Designing a nanobody against a Microbacterium SprT-like protein

Target, an SprT-like family protein from Microbacterium: MSDADYDFPRDEVVWEAGFAKERQYAIEHGVDVYVFESIDALHRATGITTISAQSRAFPQPTANGVGAIILLAQPVTLSAIVHEVTHVGLFWARRTARRKQRAYGWLADHPEQIAELIGNLSAVIWHSLPEEIARE

Starting nanobody, numbered sequentially along the chain: QVQLQESGGGLVQPGGSLRLSCTASESTSSISWMGWYRQISGKERELVARIYSRTGYQDYSDSVKGRFTITRDNTKNTVYLQMNSLKRGDTAVYYCNAGEYRKRKPHDIWGQGTQVTVSS

Predicted structure:
Amino acid sequence: MSDADYDFPRDEVVWEAGFAKERQYAIEHGVDVYVFESIDALHRATGITTISAQSRAFPQPTANGVGAIILLAQPVTLSAIVHEVTHVGLFWARRTARRKQRAYGWLADHPEQIAELIGNLSAVIWHSLPEEIARE
Amino acid sequence: QVQLQESGGGLVQPGGSLRLSCTASESTSSISWMGWYRQISGKERELVARIYSRTGYQDYSDSVKGRFTITRDNTKNTVYLQMNSLKRGDTAVYYCNAGEYRKRKPHDIWGQGTQVTVSS
Repeated sequence: MSDADYDFPRDEVVWEAGFAKERQYAIEHGVDVYVFESIDALHRATGITTISAQSRAFPQPTANGVGAIILLAQPVTLSAIVHEVTHVGLFWARRTARRKQRAYGWLADHPEQIAELIGNLSAVIWHSLPEEIARE
Repeated sequence: QVQLQESGGGLVQPGGSLRLSCTASESTSSISWMGWYRQISGKERELVARIYSRTGYQDYSDSVKGRFTITRDNTKNTVYLQMNSLKRGDTAVYYCNAGEYRKRKPHDIWGQGTQVTVSS
């Protein structure tokens, strides 16, 4: 897994951060976040004009341990962050369930891990944003 | 080039208190968060406490919750760590830390470290 997973131009990215694996927060793999100047910039970078944000979860973490990326556009709201983090969390939960060869039983048995991930990762992304990017 | 200047370490008896200070050379508006990590001898650095510049949200490791408090004085570009009810297990070098990226080293800013020793 390599350059294809990050296959988008970055010249209109105005902020980026990496959030490492953190057992305390139930963050199982690293997550990189990119904020674009505007929704139009996001559309130019992705070629997709029907989205206001995007999550890309990887089948395998990168060499640096990144398991997903989240693409956002200014102004960034907490709602957008939670929405994208939920996509990542659900993808990871489904992959874990399939690898353990238990259809949806694992999901039913581990709802707190998913809830902790969504809450904690969303919070650290939100709190890390500079004032000029966040819409409160 | 942001620099961090720490102070306040020292020797204290179990049950005692210390207050660490960390001052940034630039306005805190350019820094996403400030806080402390510590390195207990023979172990890796671990998060102790962090305060986020925009929201004021405070994050603590489980081992210090209820005993340590992080606060910020924006007029002085300074954060403080009040450490109460100190235990021998809190003995460590405490490093002030700041930045926007937790995993990207070029954006992490570290102080020189200050020794805290809890011993009778």

All structures and outcomes here are model-based predictions, untested by experiment.

Q: Could you tell me whether Tyr52→Ile, Thr55→Ile, Glu100→Asp and Tyr101→Arg together improve the nanobody's affinity?

A: No, predicted affinity drops sharply, and the starting design remains the reference, the best so far. Its CDR2 residues Tyr52 and Thr55 lie against target His127, with Thr55 donating or accepting a hydrogen bond that isoleucine cannot. In CDR3, Tyr101 touches target Ala17, while Glu100 has no lasting contact. The mutant cannot be placed reliably, so the cause is unresolved.

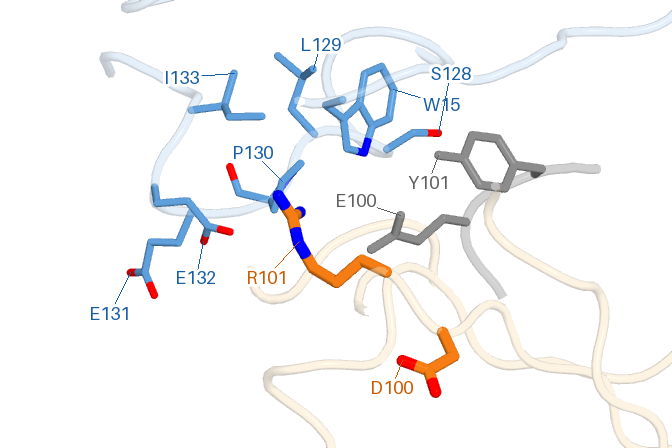
Tyr101→Arg and Glu100→Asp overlaid on the reference pose near target Trp15 and Pro130, with old side chains gray, new ones orange and target residues blue. In every panel, a dashed line is a polar contact in that particular model; a bond that most other predictions lack is treated as absent in the text.

Q: Do Tyr57→Met, Tyr101→Arg and Arg104→Asp give the target a stronger partner?

A: No, a much weaker one is predicted, with no dependable binding position. The mutations remove the rings that meet target His127 and Ala17, and reverse the charge that pairs with target Glu16. Repulsion there is plausible, but not separately tested.

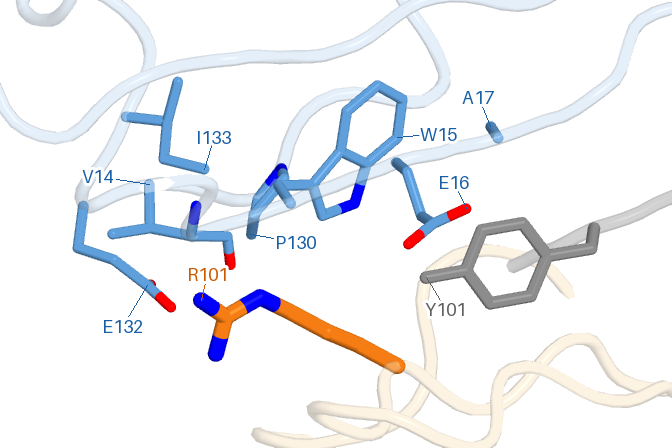
Tyr101→Arg overlaid on the reference pose near target Trp15, Glu16 and Ala17.

Q: Before I order Tyr52→Leu, Tyr57→Asn, Tyr101→Val and Lys103→Arg, do they hurt binding?

A: Yes, predicted binding suffers badly. Lys103 has no stable contact to lose, but both tyrosines against target His127 go, as does the one against Ala17. Smaller side chains may cover these surfaces poorly, though the mutant's placement is too uncertain to tell.

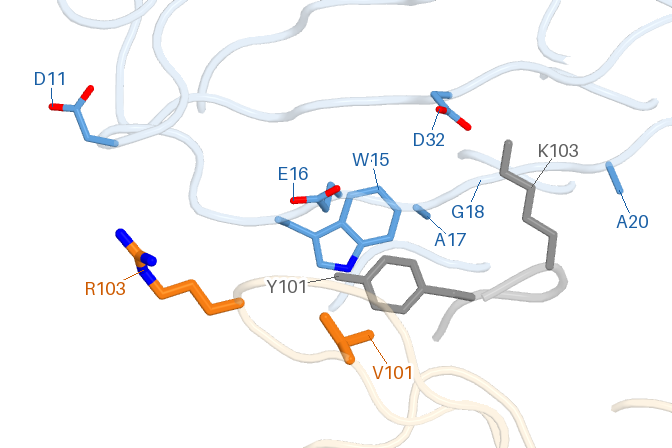
Tyr101→Val and Lys103→Arg overlaid on the reference pose near target Asp11, Trp15 and Ala17.

Q: What happens to binding if we go with Pro106→Ala?

A: It is predicted to improve, and this mutant becomes the reference. Pro106, in CDR3, makes no lasting contact, whereas Ala106 forms a backbone hydrogen bond with Glu16 on a target strand. Proline lacks an amide hydrogen and restricts the backbone, so replacing it probably lets the loop pair with that strand. The nanobody also shifts, bringing its Trp33, Leu47 and Arg104 against target Ser128, Tyr25 and Val14, respectively.

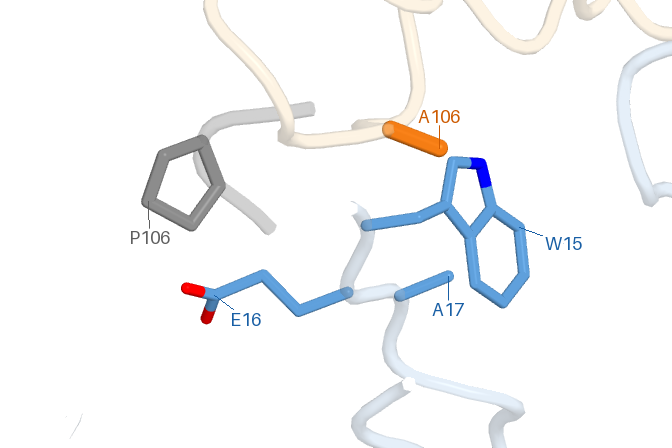
Pro106→Ala beside target Trp15, Glu16 and Ala17, with the old binder overlaid on the new pose.

Q: Could you tell me whether Trp33→Val, Arg50→Trp, Tyr52→Ala and Arg104→Leu improve affinity?

A: No, predicted affinity drops. Val33 still meets target Ser128, and Trp50 covers target Val124 and His127, where arginine only grazed Val124. But Ala52 keeps His127 without reaching Ser128, and Leu104 scarcely meets target Val14 and loses the backbone bond to Glu16. The nanobody moves, and its Leu47 leaves target Tyr25. These losses seem to outweigh the tryptophan's added contact.

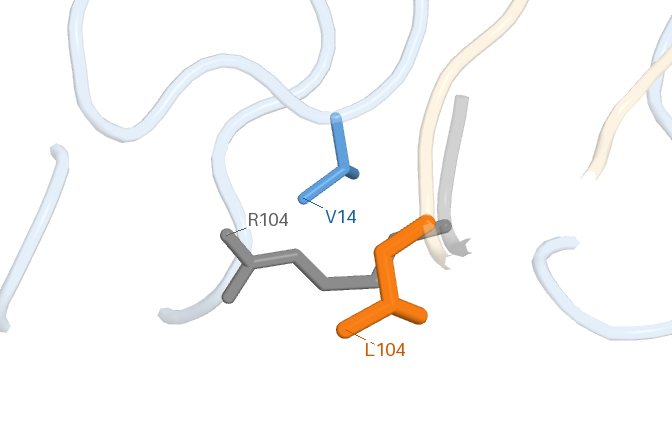
Arg104→Leu beside target Val14, with the old binder overlaid on the new pose.

Q: Do Trp33→Tyr, Gly99→Gln and Glu100→Tyr give the target a stronger partner?

A: Yes, a stronger one is predicted, and all three mutations enter the reference. Gln99 hydrogen-bonds to the backbone of target Gly18, where glycine had no side chain to offer. In CDR1, Tyr33 touches target Ser128 more lightly than tryptophan did, while neighbouring Ser32 regains a hydrogen bond to that residue's backbone. Position 100 still makes no lasting contact. The added bonds may explain the gain, but no single mutation can be credited.

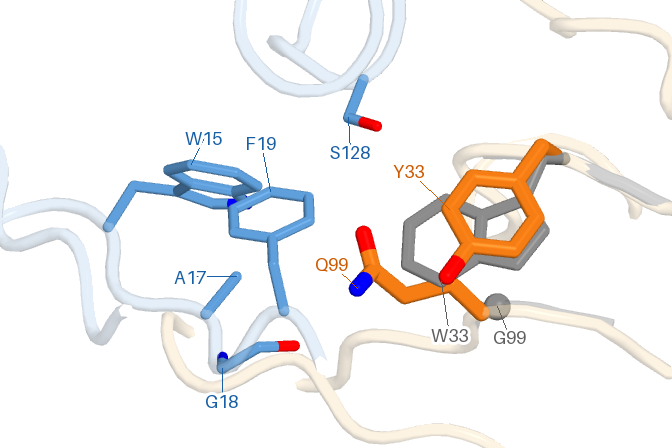
Gly99→Gln and Trp33→Tyr near target Gly18 and Ser128.

Q: Before I order Arg54→Glu, does it hurt binding?

A: Yes, predicted binding suffers greatly. Arg54, in CDR2, hydrogen-bonds to the backbone of target Trp126 and Leu129, lies against Trp126, Glu131 and Ala134, and forms a salt bridge with Glu136. Glutamate loses those bonds and puts a negative charge beside Glu131. Binder Asp59 also lets go of target Tyr25, although Tyr52 picks up Val124. This acidic site appears to suit a long, positive hydrogen-bond donor.

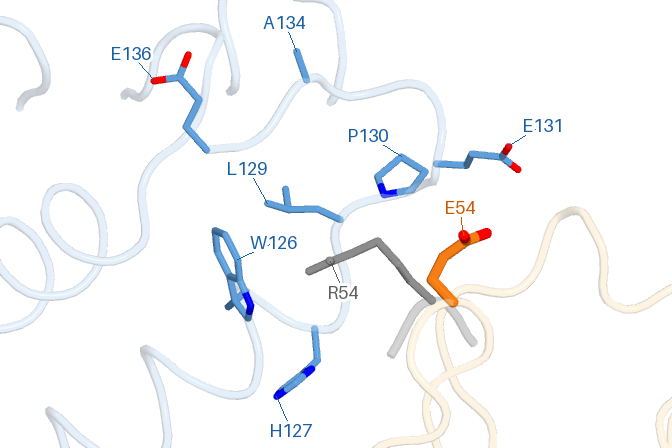
Arg54→Glu among target Trp126, Leu129, Glu131 and Glu136.

Q: What happens to binding with Tyr33→Lys, Arg50→Gln, Arg54→Phe and Tyr57→Arg?

A: It gets far weaker in the prediction, and no credible complex emerges. Tyr33 and Arg50 have only glancing contacts, so the likelier costs are the ring of Tyr57 against target His127 and the polar bonds of Arg54, which phenylalanine cannot make.

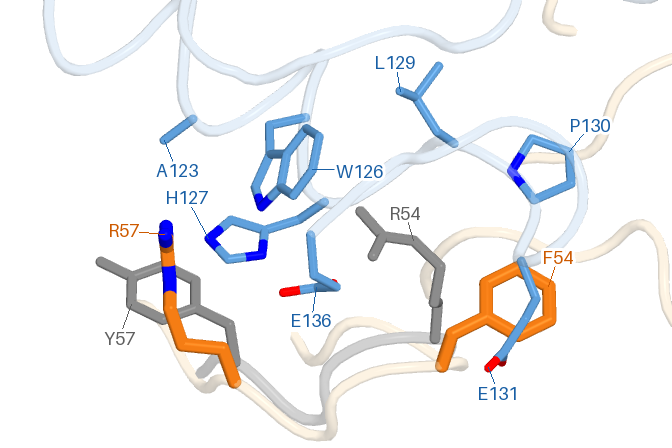
Arg54→Phe and Tyr57→Arg overlaid on the reference pose near target Trp126, His127 and Glu131.

Q: Could you tell me whether Tyr52→Glu, Asp59→Asn and Asp108→Trp improve affinity?

A: No, computed affinity falls steeply, leaving the binding position uncertain. A carboxylate replaces the ring against target His127, Asp59 loses its charge where it hydrogen-bonds to target Tyr25, and a bulky indole arrives where Asp108 just brushed target Gly18. Any of these could contribute.

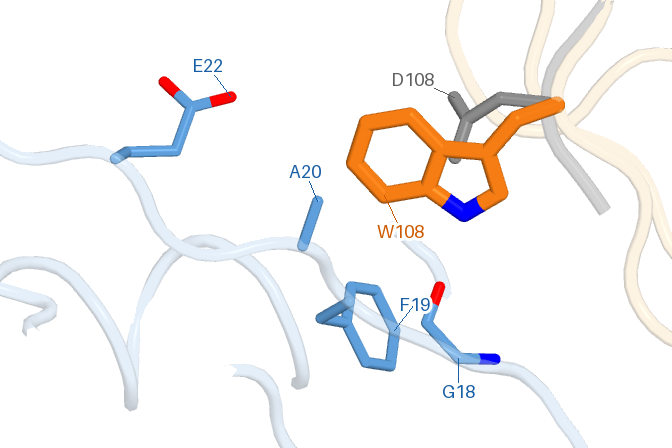
Asp108→Trp overlaid on the reference pose near target Gly18, Phe19 and Ala20.

Q: Do Thr55→Asn, Tyr57→Thr and Arg104→Tyr give the target a stronger partner?

A: No, a far weaker one is predicted, and it cannot be placed with confidence. Two contacts with target His127 are altered at once. Arg104 also has much to lose: hydrogen bonds to the backbone of target Arg10 and Val13, contact with Val14, and both a backbone bond and a salt bridge with Glu16. Tyrosine cannot supply that charge.

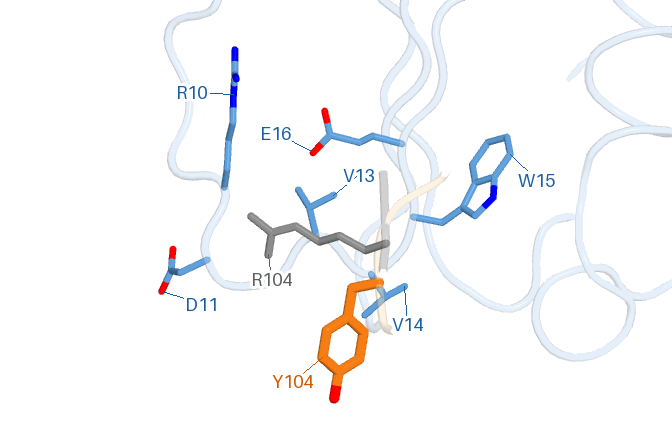
Arg104→Tyr near target Arg10, Val13, Val14 and Glu16.

Q: Before I order Tyr52→Leu on its own, does it hurt binding?

A: Yes, predicted binding suffers severely, and the model no longer settles on a complex. Branched leucine is probably a poor substitute for a flat ring against target His127. A ring is not strictly needed for docking, however: the Ala52 mutant kept its His127 contact, perhaps helped by its Trp50.

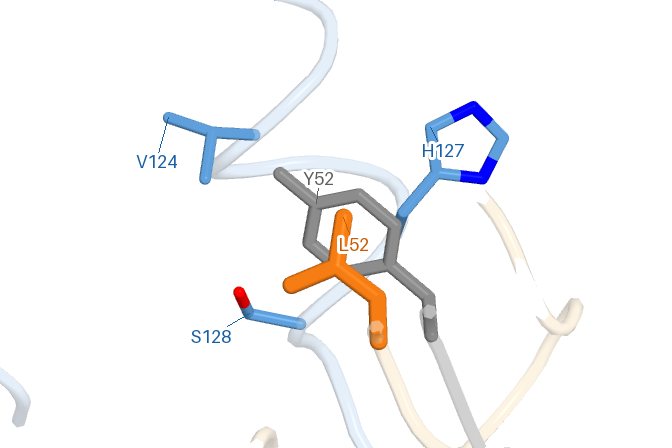
Tyr52→Leu beside target Val124, His127 and Ser128.

Q: What happens to binding if we go with Thr55→Phe?

A: It is predicted to get much weaker. Threonine both touches and hydrogen-bonds to target His127, while phenylalanine only skims Trp126 and His127. Next door, binder Arg54 still touches target Leu129 but loses its hydrogen bond there, along with its contacts with Glu131 and Ala134. The large ring seems to cost a bond and unsettle its neighbour.

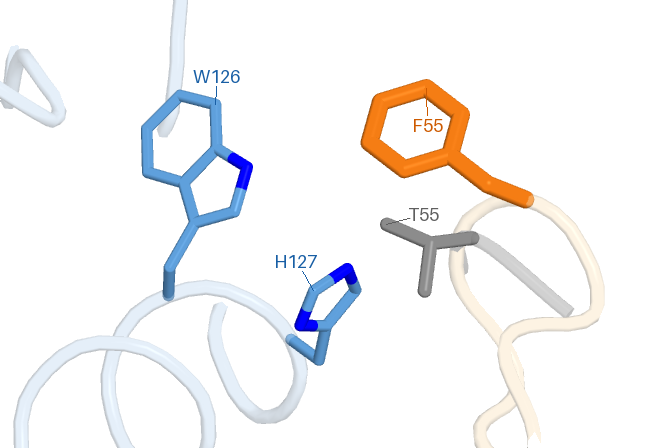
Thr55→Phe beside target Trp126 and His127.

Q: Could you tell me whether Ser32→Gly, Tyr52→Phe, Tyr101→Asn and Lys105→Arg improve affinity?

A: Yes, predicted affinity improves, making this the reference. Phe52 extends its contact from target His127 to Val124 and Ser128. Asn101 hydrogen-bonds to target Trp15, where tyrosine had rested on Trp15 and Pro130. Arg105 keeps lysine's contact with target Glu16, adds a salt bridge to it and reaches Met1. The group gains even though Gly32 gives up target Ser128, binder Tyr37 leaves Glu22, and Arg54 loses its Glu136 salt bridge and its packing against Trp126.

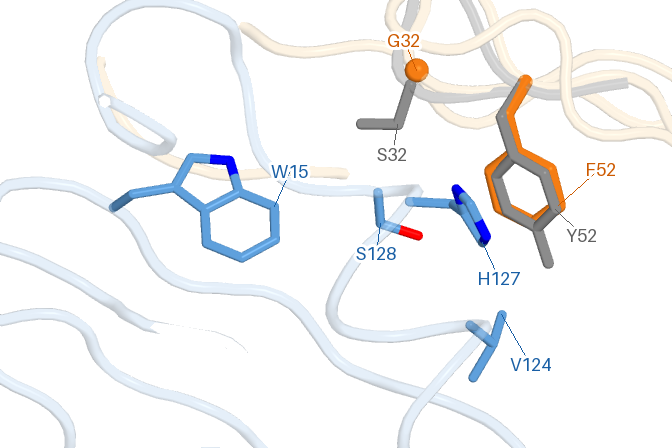
Tyr52→Phe and Ser32→Gly near target Val124, His127 and Ser128.

Q: Do Arg54→Gln, Arg105→Trp and Ala106→Val give the target a stronger partner?

A: No, a much weaker one is expected, with no trustworthy placement. Positive charges disappear beside target Glu131 and Glu16. Valine also adds bulk where Ala106 fits against target Trp15 and Ala17, which might disturb the backbone pairing. The three effects cannot be separated.

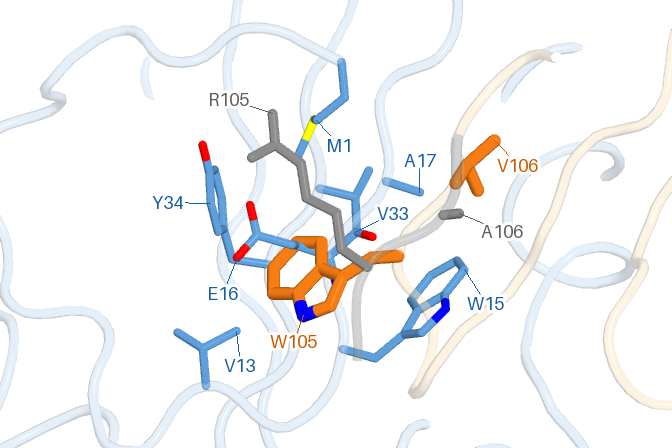
Arg105→Trp and Ala106→Val overlaid on the reference pose near target Met1, Trp15, Glu16 and Ala17.

Q: Before I order Phe52→Tyr, does it hurt binding?

A: No, it is predicted to be essentially neutral, and the reference keeps Phe52. Tyrosine holds target His127 and Ser128 but loses Val124, while binder Arg54 regains contact with target Trp126. Either ring serves, suggesting that the earlier gain came mainly from the mutations accompanying Tyr52→Phe.

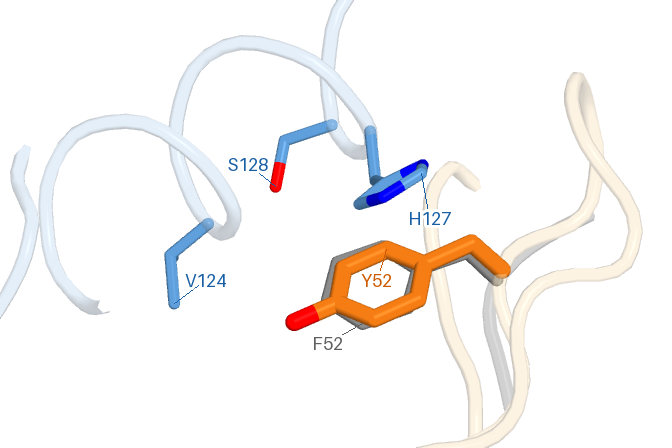
Phe52→Tyr beside target Val124, His127 and Ser128.

The best design is predicted to bind far better than the start, with a confidently modelled interface. It carries Ser32→Gly, Trp33→Tyr, Tyr52→Phe, Gly99→Gln, Glu100→Tyr, Tyr101→Asn, Lys105→Arg and Pro106→Ala.

Final sequence: QVQLQESGGGLVQPGGSLRLSCTASESTSSIGYMGWYRQISGKERELVARIFSRTGYQDYSDSVKGRFTITRDNTKNTVYLQMNSLKRGDTAVYYCNAQYNRKRRAHDIWGQGTQVTVSS

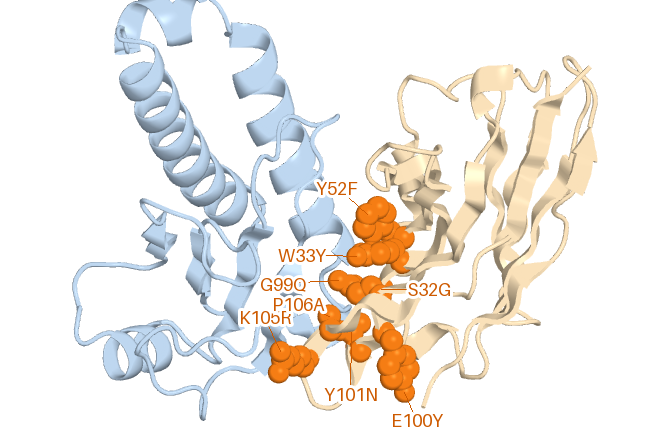
The final complex, with the target pale blue, the binder pale orange and side chains that differ from the start as orange spheres.

Around target His127, the predictions favor a CDR2 with phenylalanine or tyrosine at 52, small, hydrogen-bonding threonine at 55, and arginine at 54 to reach the backbone of target Trp126 and Leu129. Tyr57 also rests on His127, though it was only changed in combinations.

Along the target strand around Glu16, they favor a CDR3 that pairs backbone to backbone, with alanine at 106. Arginines at 104 and 105 and asparagine at 101, facing target Trp15, suit this surface, on evidence from grouped mutations. Between these patches, binder Leu47 and Asp59 hold target Tyr25, and framework Glu44 pairs with target Arg23.

The predictions argue most directly against leucine at 52, a negative charge at 54, a bulky ring at 55 and proline at 106.